A site made largely of loop poses an awkward chemical problem: its exposed backbone groups must trade water for well-placed hydrogen-bond partners, while the greasy and charged side chains among them need suitable neighbours. The site considered here, a loop and its adjoining helix, belonged to the tRNA nuclease CdiA C-terminal domain-containing protein of a Candidatus Saccharibacteria bacterium. All structures and outcomes were computed, with each effect derived by comparing predicted complexes, and nothing was measured.

Target sequence: MKNVSSLQVIIPSNINPLPERHEVSAAQIMASFFRSDVEFVVRDTYKSPDLKIGDDFWEIKSPTGMGKRNIERQLQLAMKQSSNIILDARRSKIHISKVRSQLSYQAALTKGLRRLVLITKTGKVEVIK

Starting sequence of the 63-residue minibinder: QSLFERFLKKLKKKSPTLAAVLAKAFAESSSESEEEEKNVIINAMVEHFNDKEYRMALKILRQ

Folding the sequences together gives this model.
């Protein structure tokens, strides 16, 4: 296993579109959290998951909206692409305590969800499921 | 002649300041291939650039 200072977020040379800065940043946080390289997945369609970490595929959602059902909708969209989901709240306009409680509630109701992590406003990782 | 040297030359034409930031950040890195070099560059850009600077620099890097 590589030491932490050599862990990488791998962006394939043929990826299109290029990942946004916040997506790369989220991947970097996940690399540190899992102590593993994290690789962006080259898409054939928008149904492809965003990341591969070890043997698992993950989807990132980074909501900026405010609506009552914003977190629910983000989770539903992510489930179309992976059962392992990263919710990055750093750009959310919803207070973190509400994001956390909505994620916990929705995780309990979402069949097929395997893993759910929250990246908080300060960049900490919280395991929801 | 390296990927980083070619990239930095192009970036310097757009922003000498951003080029200097990356030159300093990259000087302590070691890379075995262009693919590794590219990944180090992108990770450094995420650390040091805002979204607009990142997007501009990324366009240059993909040339």
């Amino acid at each position: 296993m590589k030491n932490v200072s050599s862990l990488q977020v791998i962006i394939p040379s043929n990826i299109n579109p290029l990942p946004e800065r916040h997506e790369v940043s989220a991947a970097q946080i996940m690399a540190s959290f899992f102590r593993s390289d994290v690789e962006f997945v080259v898409r054939d369609t928008y149904k492809s998951p965003d990341l591969k970490i070890g043997d698992d595929f993950w989807e990132i959602k980074s909501p900026t909206g405010m609506g009552k059902r914003n977190i629910e909708r983000q989770l539903q969209l992510a489930m179309k692409q992976s059962s392992n989901i990263i919710l990055d709240a750093r750009r959310s306009k919803i207070h973190i305590s509400k994001v956390r409680s909505q994620l916990s509630y929705q995780a309990a109701l979402t069949k097929g969800l395997r893993r759910l992590v929250l990246i908080t406003k300060t960049g900490k990782v919280e395991v929801i499921k | 002649q390296s990927l980083f040297e070619r990239f930095l030359k192009k970036l310097k034409k757009k922003s000498p300041t951003l080029a200097a930031v990356l030159a300093k950040a990259f000087a302590e890195s070691s890379s075995e291939s262009e693919e590794e070099e590219k990944n180090v560059i992108i990770n450094a850009m995420v650390e040091h650039f805002n979204d607009k600077e990142y997007r501009m620099a990324l366009k240059i890097l993909r040339q």

The binder's third helix ran along target V9 and I11 and across the target helix bearing R21, V24, S25 and Q28. A short loop led to its fourth helix, which faced target I15 and the stretch from L18 to R21. All changes were in the binder, and each mutant was built on and compared with the reference, the best design up to that point.

The first mutant combined I to T at position 42 with N to Q at position 50, and there was reason to expect weaker binding. In the third helix, I42 had rested against target I11, whereas T42 only grazed I11 and V24. Position 50, in the loop, stayed marginal to target R21. Binder N43 lost its hydrogen bond to the target V9 backbone, although R62 gained contacts with target P12 and S13. A smaller, more polar residue plausibly suited the hydrophobic patch less well, but the two changes were not separated.

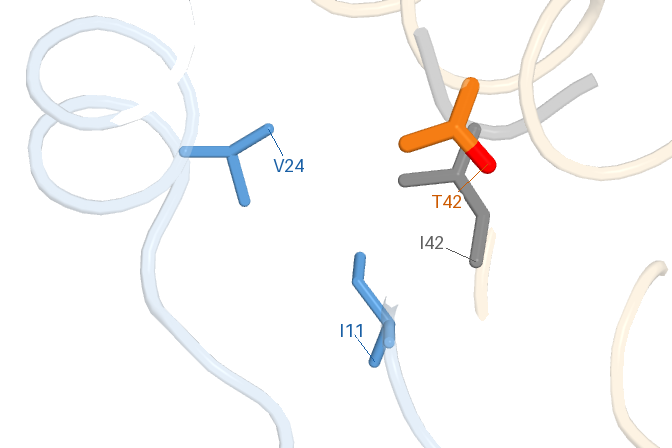
I to T at position 42 near target I11 and V24, with the old side chain gray, the new one orange and target residues blue. Dashes in these pictures mark polar contacts in a single prediction; only those that persist from model to model count as bonds in the text.

After F to L at position 49 and R to K at position 62, predicted affinity was roughly maintained. Loop residue 49 bonded to target R21 through its backbone, which leucine could do equally well. In the fourth helix, K62 still lay against target L18 but lacked the arginine's hydrogen bond to the I15 backbone, suggesting that this bond was dispensable. Neither change was kept.

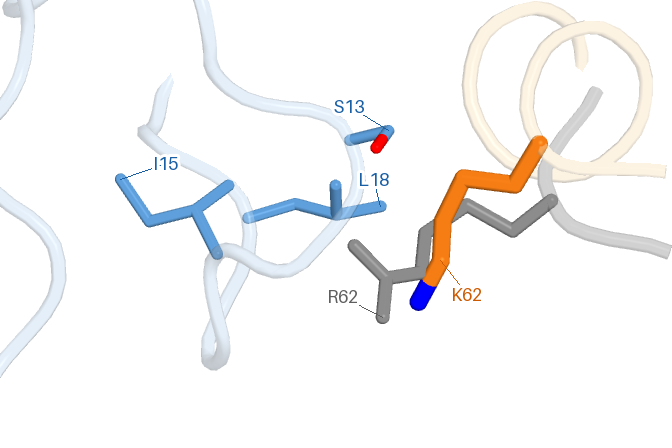
R to K at position 62, with target S13, I15 and L18.

When R to P at position 55 was introduced, binding was predicted to weaken greatly. R55 had formed a salt bridge from the fourth helix to target E20, and the mutant could not be placed reliably on the target. Proline removes the charge and also disrupts helical hydrogen bonding, so either effect could have been responsible.

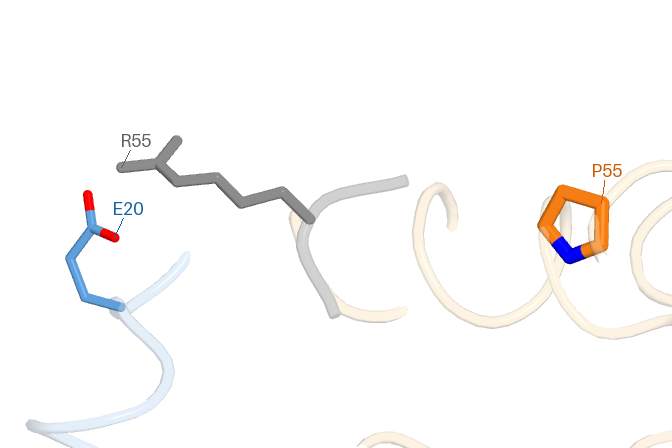
R to P at position 55, overlaid on the reference pose near target E20.

E to Y at position 35 impaired predicted binding. The glutamate, in the third helix, had only brushed target P12 and S13, while the tyrosine lay against target I10. The new contact did not explain the decline, though it showed that added hydrophobic contact need not be favorable.

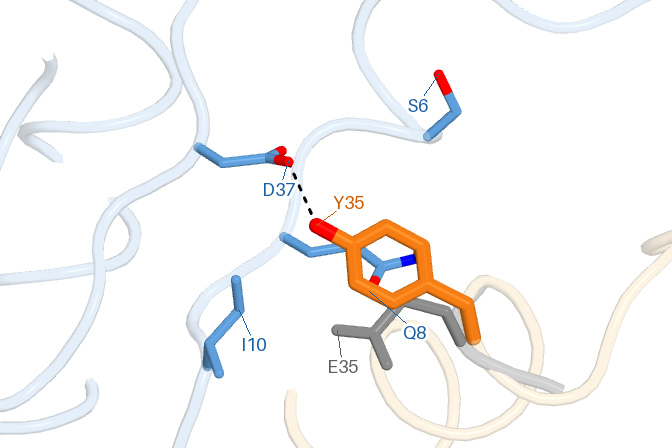
E to Y at position 35, with the old binder overlaid on the new pose near target S6, Q8, I10 and D37.

For Y to M at position 54, the prediction was sharply reduced binding. From the fourth helix, Y54 had hydrogen-bonded to the target P19 backbone and leaned on R21. No dependable arrangement emerged with methionine, which is hydrophobic but offers neither a flat ring nor a hydroxyl group.

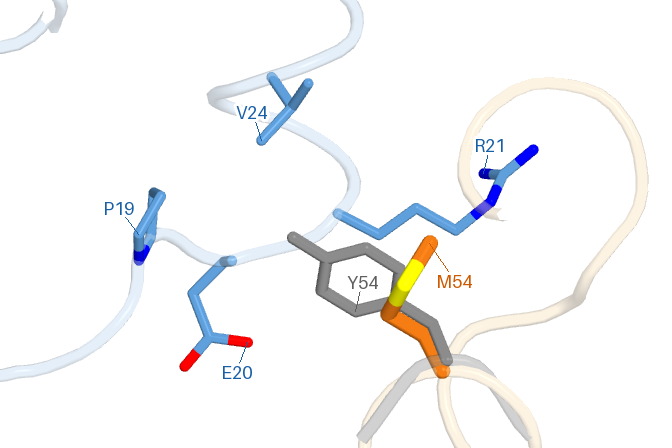
Y to M at position 54, overlaid on the reference pose near target P19, E20, R21 and V24.

The mutant with N to T at position 39 was expected to bind more tightly than the reference. Both residues hydrogen-bonded from the third helix to the target I11 backbone. The gains appeared nearby, where binder E35 settled against target P12, and both E35 and K38 bonded to the S13 backbone. The compact threonine may have seated the helix better along the loop. This mutant became the reference.

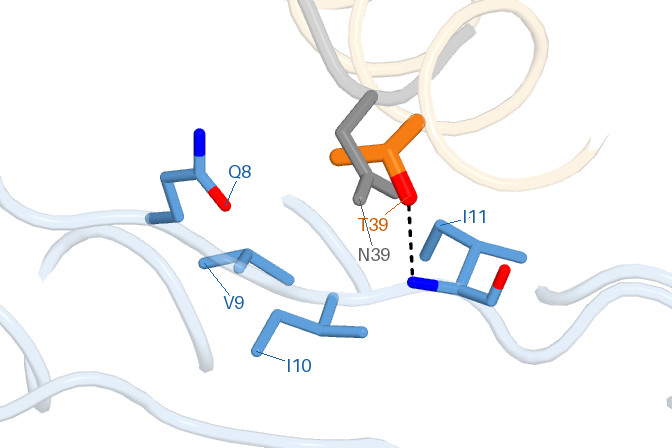
N to T at position 39, with target Q8, V9, I10 and I11.

N to D at position 43, together with N to M at position 50, gave reason to expect far weaker binding. N43, in the third helix, had linked the target V9 backbone to Q28, while N50 had scarcely reached target R21. The complex could no longer be modelled with confidence. Aspartate adds a charge and lacks the amide's hydrogen-bond donor, making it the likelier cause, although the methionine could not be excluded.

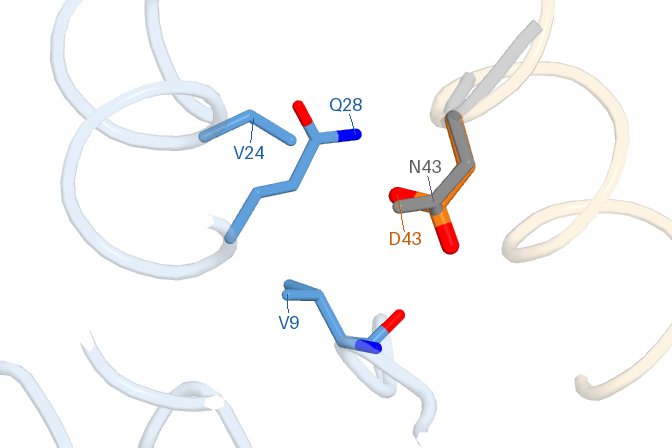
N to D at position 43, overlaid on the reference pose near target V9, V24 and Q28.

Following T to A at position 39, computed affinity decreased steeply. The hydrogen bond to the target I11 backbone disappeared, and A39 met target Q8 in a shifted pose that cost binder E35 its contacts with P12 and S13. Since asparagine and threonine both made the bond, a polar side chain here probably held the helix in register.

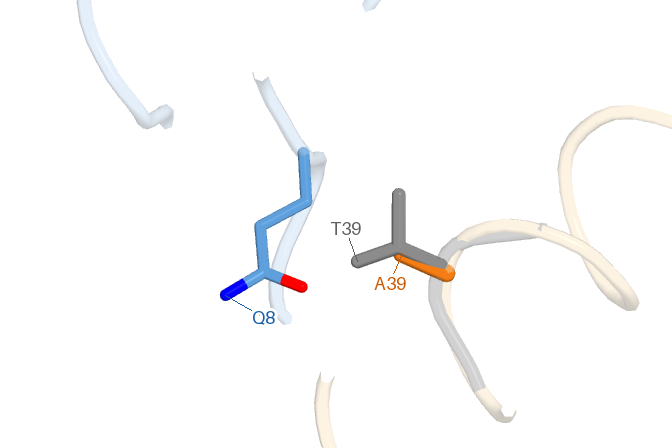
T to A at position 39, with the old binder overlaid on the new pose near target Q8.

With V to A at position 46 introduced, binding was predicted to improve. V46, in the third helix, had pressed against target R21, V24, S25 and Q28. Alanine kept the contact with V24 and the bond from its own backbone to R21. Lost contacts alone could not explain a gain, but valine may have crowded the two helices, and alanine is also the better helix former. The change was carried into the new reference.

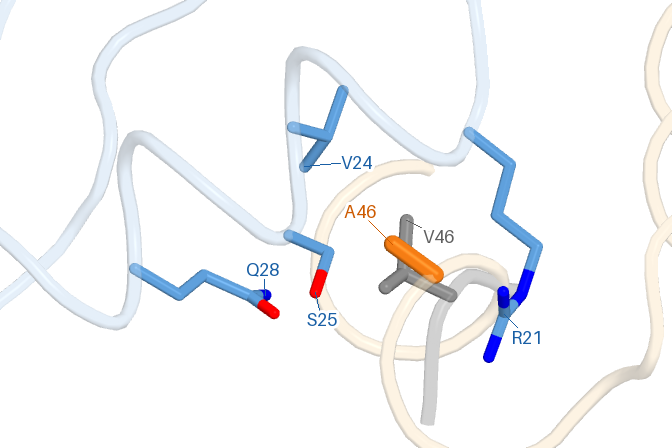
V to A at position 46, with target R21, V24, S25 and Q28.

I to Y at position 42 severely impaired predicted binding. In the reference, I42 now nestled among target I11, L18 and V24, whereas tyrosine retained only I11. Taken with the earlier threonine mutant, this suggested a hydrophobic hollow suited to a medium-sized aliphatic side chain.

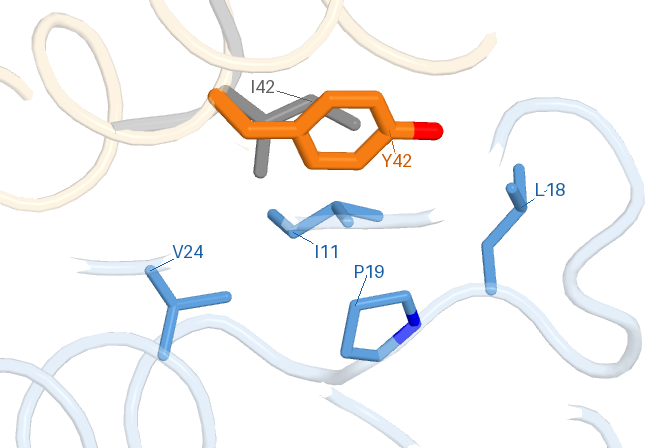
I to Y at position 42, with target I11, L18, P19 and V24.

N to Q at position 43 was examined next, and the prediction was much reduced binding. Glutamine still bonded to the target V9 backbone and lay against L7 and V9, but the side-chain and backbone hydrogen bonds to target Q28 were gone. With the amide conserved, the extra methylene apparently spoiled the geometry needed to join loop and helix.

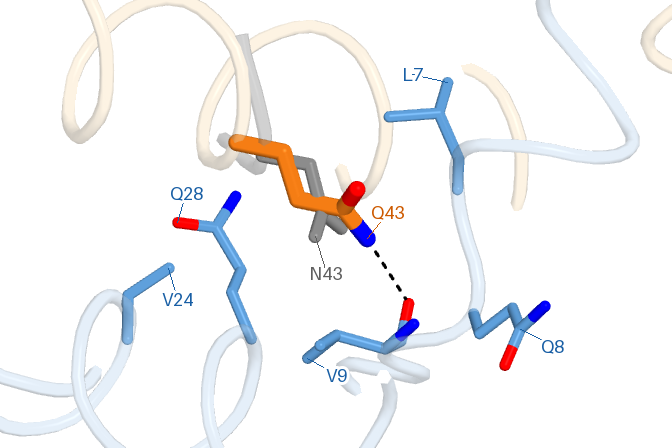
N to Q at position 43, with target L7, Q8, V9, V24 and Q28.

The mutant carrying D to N at position 51 and Y to N at position 54 was expected to bind far less tightly. In the fourth helix, D51 had formed a salt bridge with target R21, while Y54 bonded to the P19 backbone and covered E20 and R21. The mutant found no credible placement. Charge and ring were removed together, so their shares of the loss were unknown.

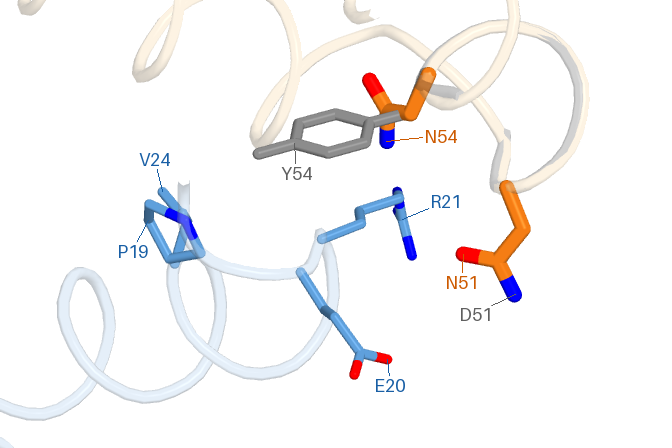
Y to N at position 54 and D to N at position 51, overlaid on the reference pose near target P19, E20, R21 and V24.

For E to S at position 35, there was reason to expect binding neither stronger nor weaker. Serine touched target S13 as glutamate had, implying that neither length nor negative charge was essential at this edge. The reference kept E35.

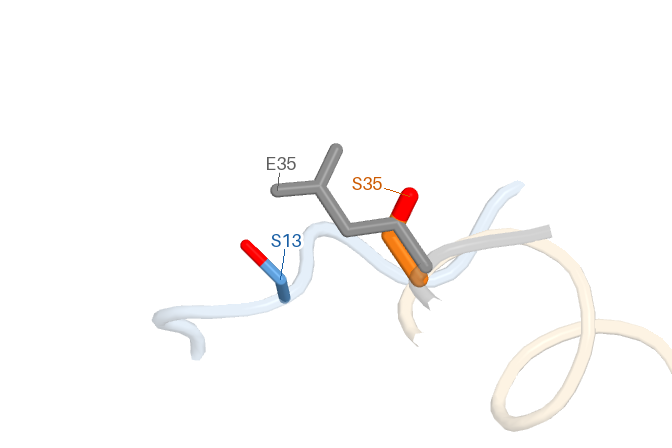
E to S at position 35, with target S13.

After Y to W at position 54, predicted affinity decreased. Tryptophan still covered target E20 and R21 but made no hydrogen bond to the P19 backbone. Binder A46 also lost its bond to target R21, and R62 left target L18. The decline was milder than with methionine, suggesting that an aromatic ring preserved part of the interaction, while tyrosine's shape and hydroxyl completed it.

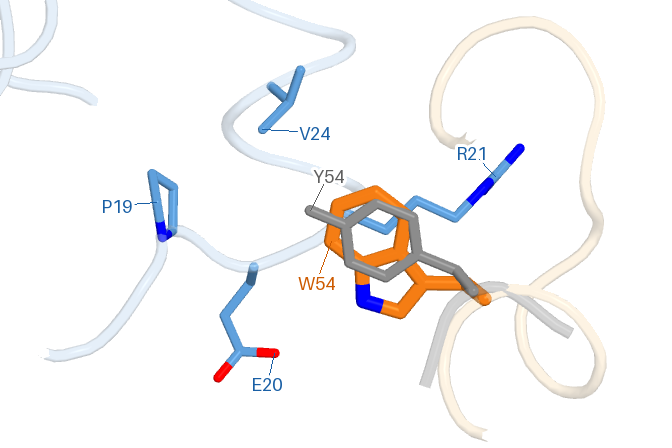
Y to W at position 54, with target P19, E20, R21 and V24.

When D to E at position 51 was introduced, binding was predicted to stay about the same. The longer acid lay against target R21 without forming the salt bridge, and binder R62 lost contact with target L18. That particular ion pair therefore seemed inessential, at least while a negative charge remained nearby. D51 was retained.

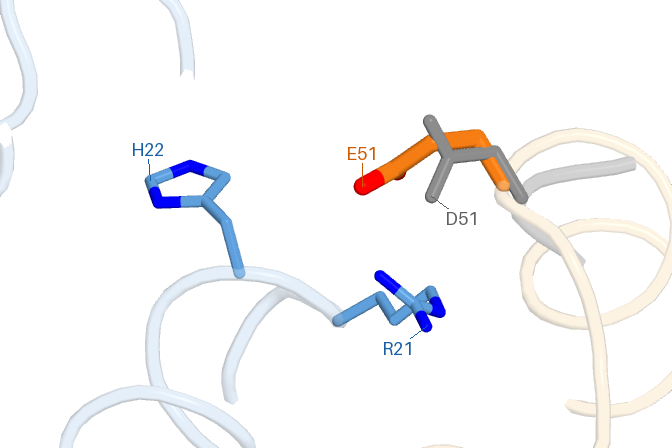
D to E at position 51, with target R21 and H22.

E to F at position 47, paired with Y to N at position 54, greatly impaired predicted binding. E47, in the third helix, had only skimmed target Q28, whereas Y54 had engaged target P19, E20 and R21. The placement of the mutant was uncertain. Loss of the tyrosine could have sufficed, so little was learned about phenylalanine at position 47.

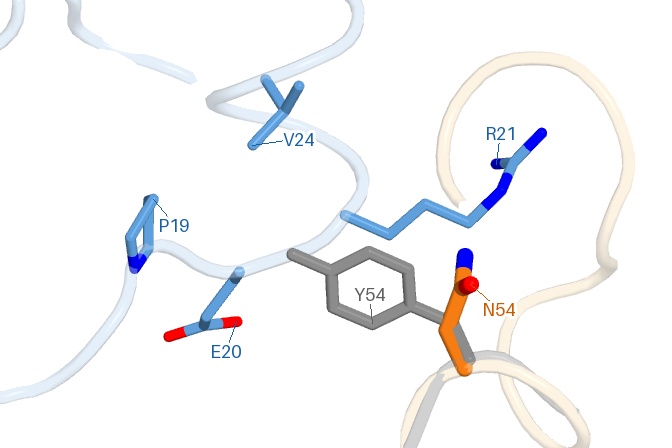
Y to N at position 54, overlaid on the reference pose near target P19, E20, R21 and V24.

For N to T at position 43 with Y to E at position 54, the prediction was drastically reduced binding. The amide linking target V9 and Q28 was removed along with the ring over E20 and R21, and no trustworthy complex resulted. Both positions had already proved sensitive alone, so neither change could be singled out.

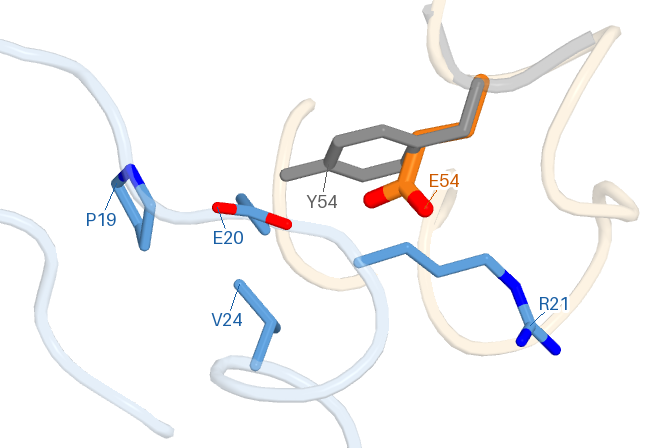
Y to E at position 54, overlaid on the reference pose near target P19, E20, R21 and V24.

The mutant with K to Q at position 38 and E to S at position 47 was expected to bind more tightly than the reference. Both positions lay in the third helix and had been peripheral, K38 near target S13 and L18, and E47 near target Q28. Q38 hydrogen-bonded to the target backbone at I11 and P12, S47 bonded to Q28, and binder R62 regained its bond to the target I15 backbone. Neutral polar groups seemed to fit better than the charged ones, although the credit could not be divided. Both changes were kept.

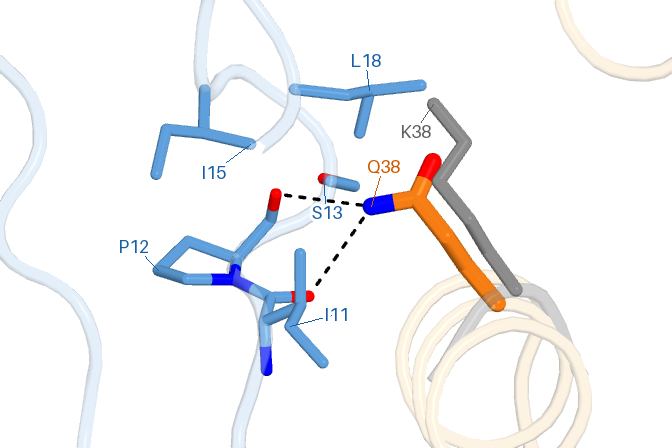
K to Q at position 38, with target I11, P12, S13, I15 and L18.

This mutant was the best design overall and was predicted to bind far better than the start, through a confidently modelled interface. It carried K to Q at position 38, N to T at position 39, V to A at position 46 and E to S at position 47.

Final sequence: QSLFERFLKKLKKKSPTLAAVLAKAFAESSSESEEEEQTVIINAMASHFNDKEYRMALKILRQ

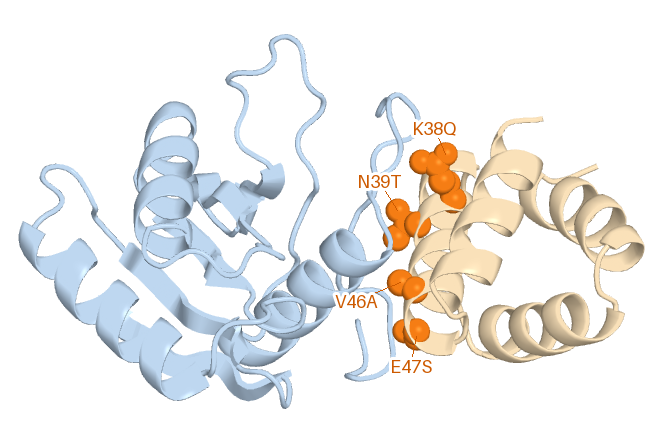
The final complex, with the target pale blue, the binder pale orange and side chains differing from the start shown as orange spheres.

The predictions favored a binder that met the target loop's backbone with neutral polar side chains: T39 at target I11, and N43 spanning target V9 and Q28, supported by Q38 and S47 as a pair. They favored aliphatic I42 among target I11, L18 and V24, a small residue at position 46 against the target helix, and tyrosine at position 54 over target P19 to R21. Binder R55 faced target E20 and L58 covered target L18, though the former was replaced only by proline and the latter never varied. Serine at 35, glutamate at 51, and leucine at 49 with lysine at 62 were tolerated. The predictions argued against tyrosine at 35 or 42, alanine at 39, a longer amide at 43, proline at 55, and every replacement tried for Y54.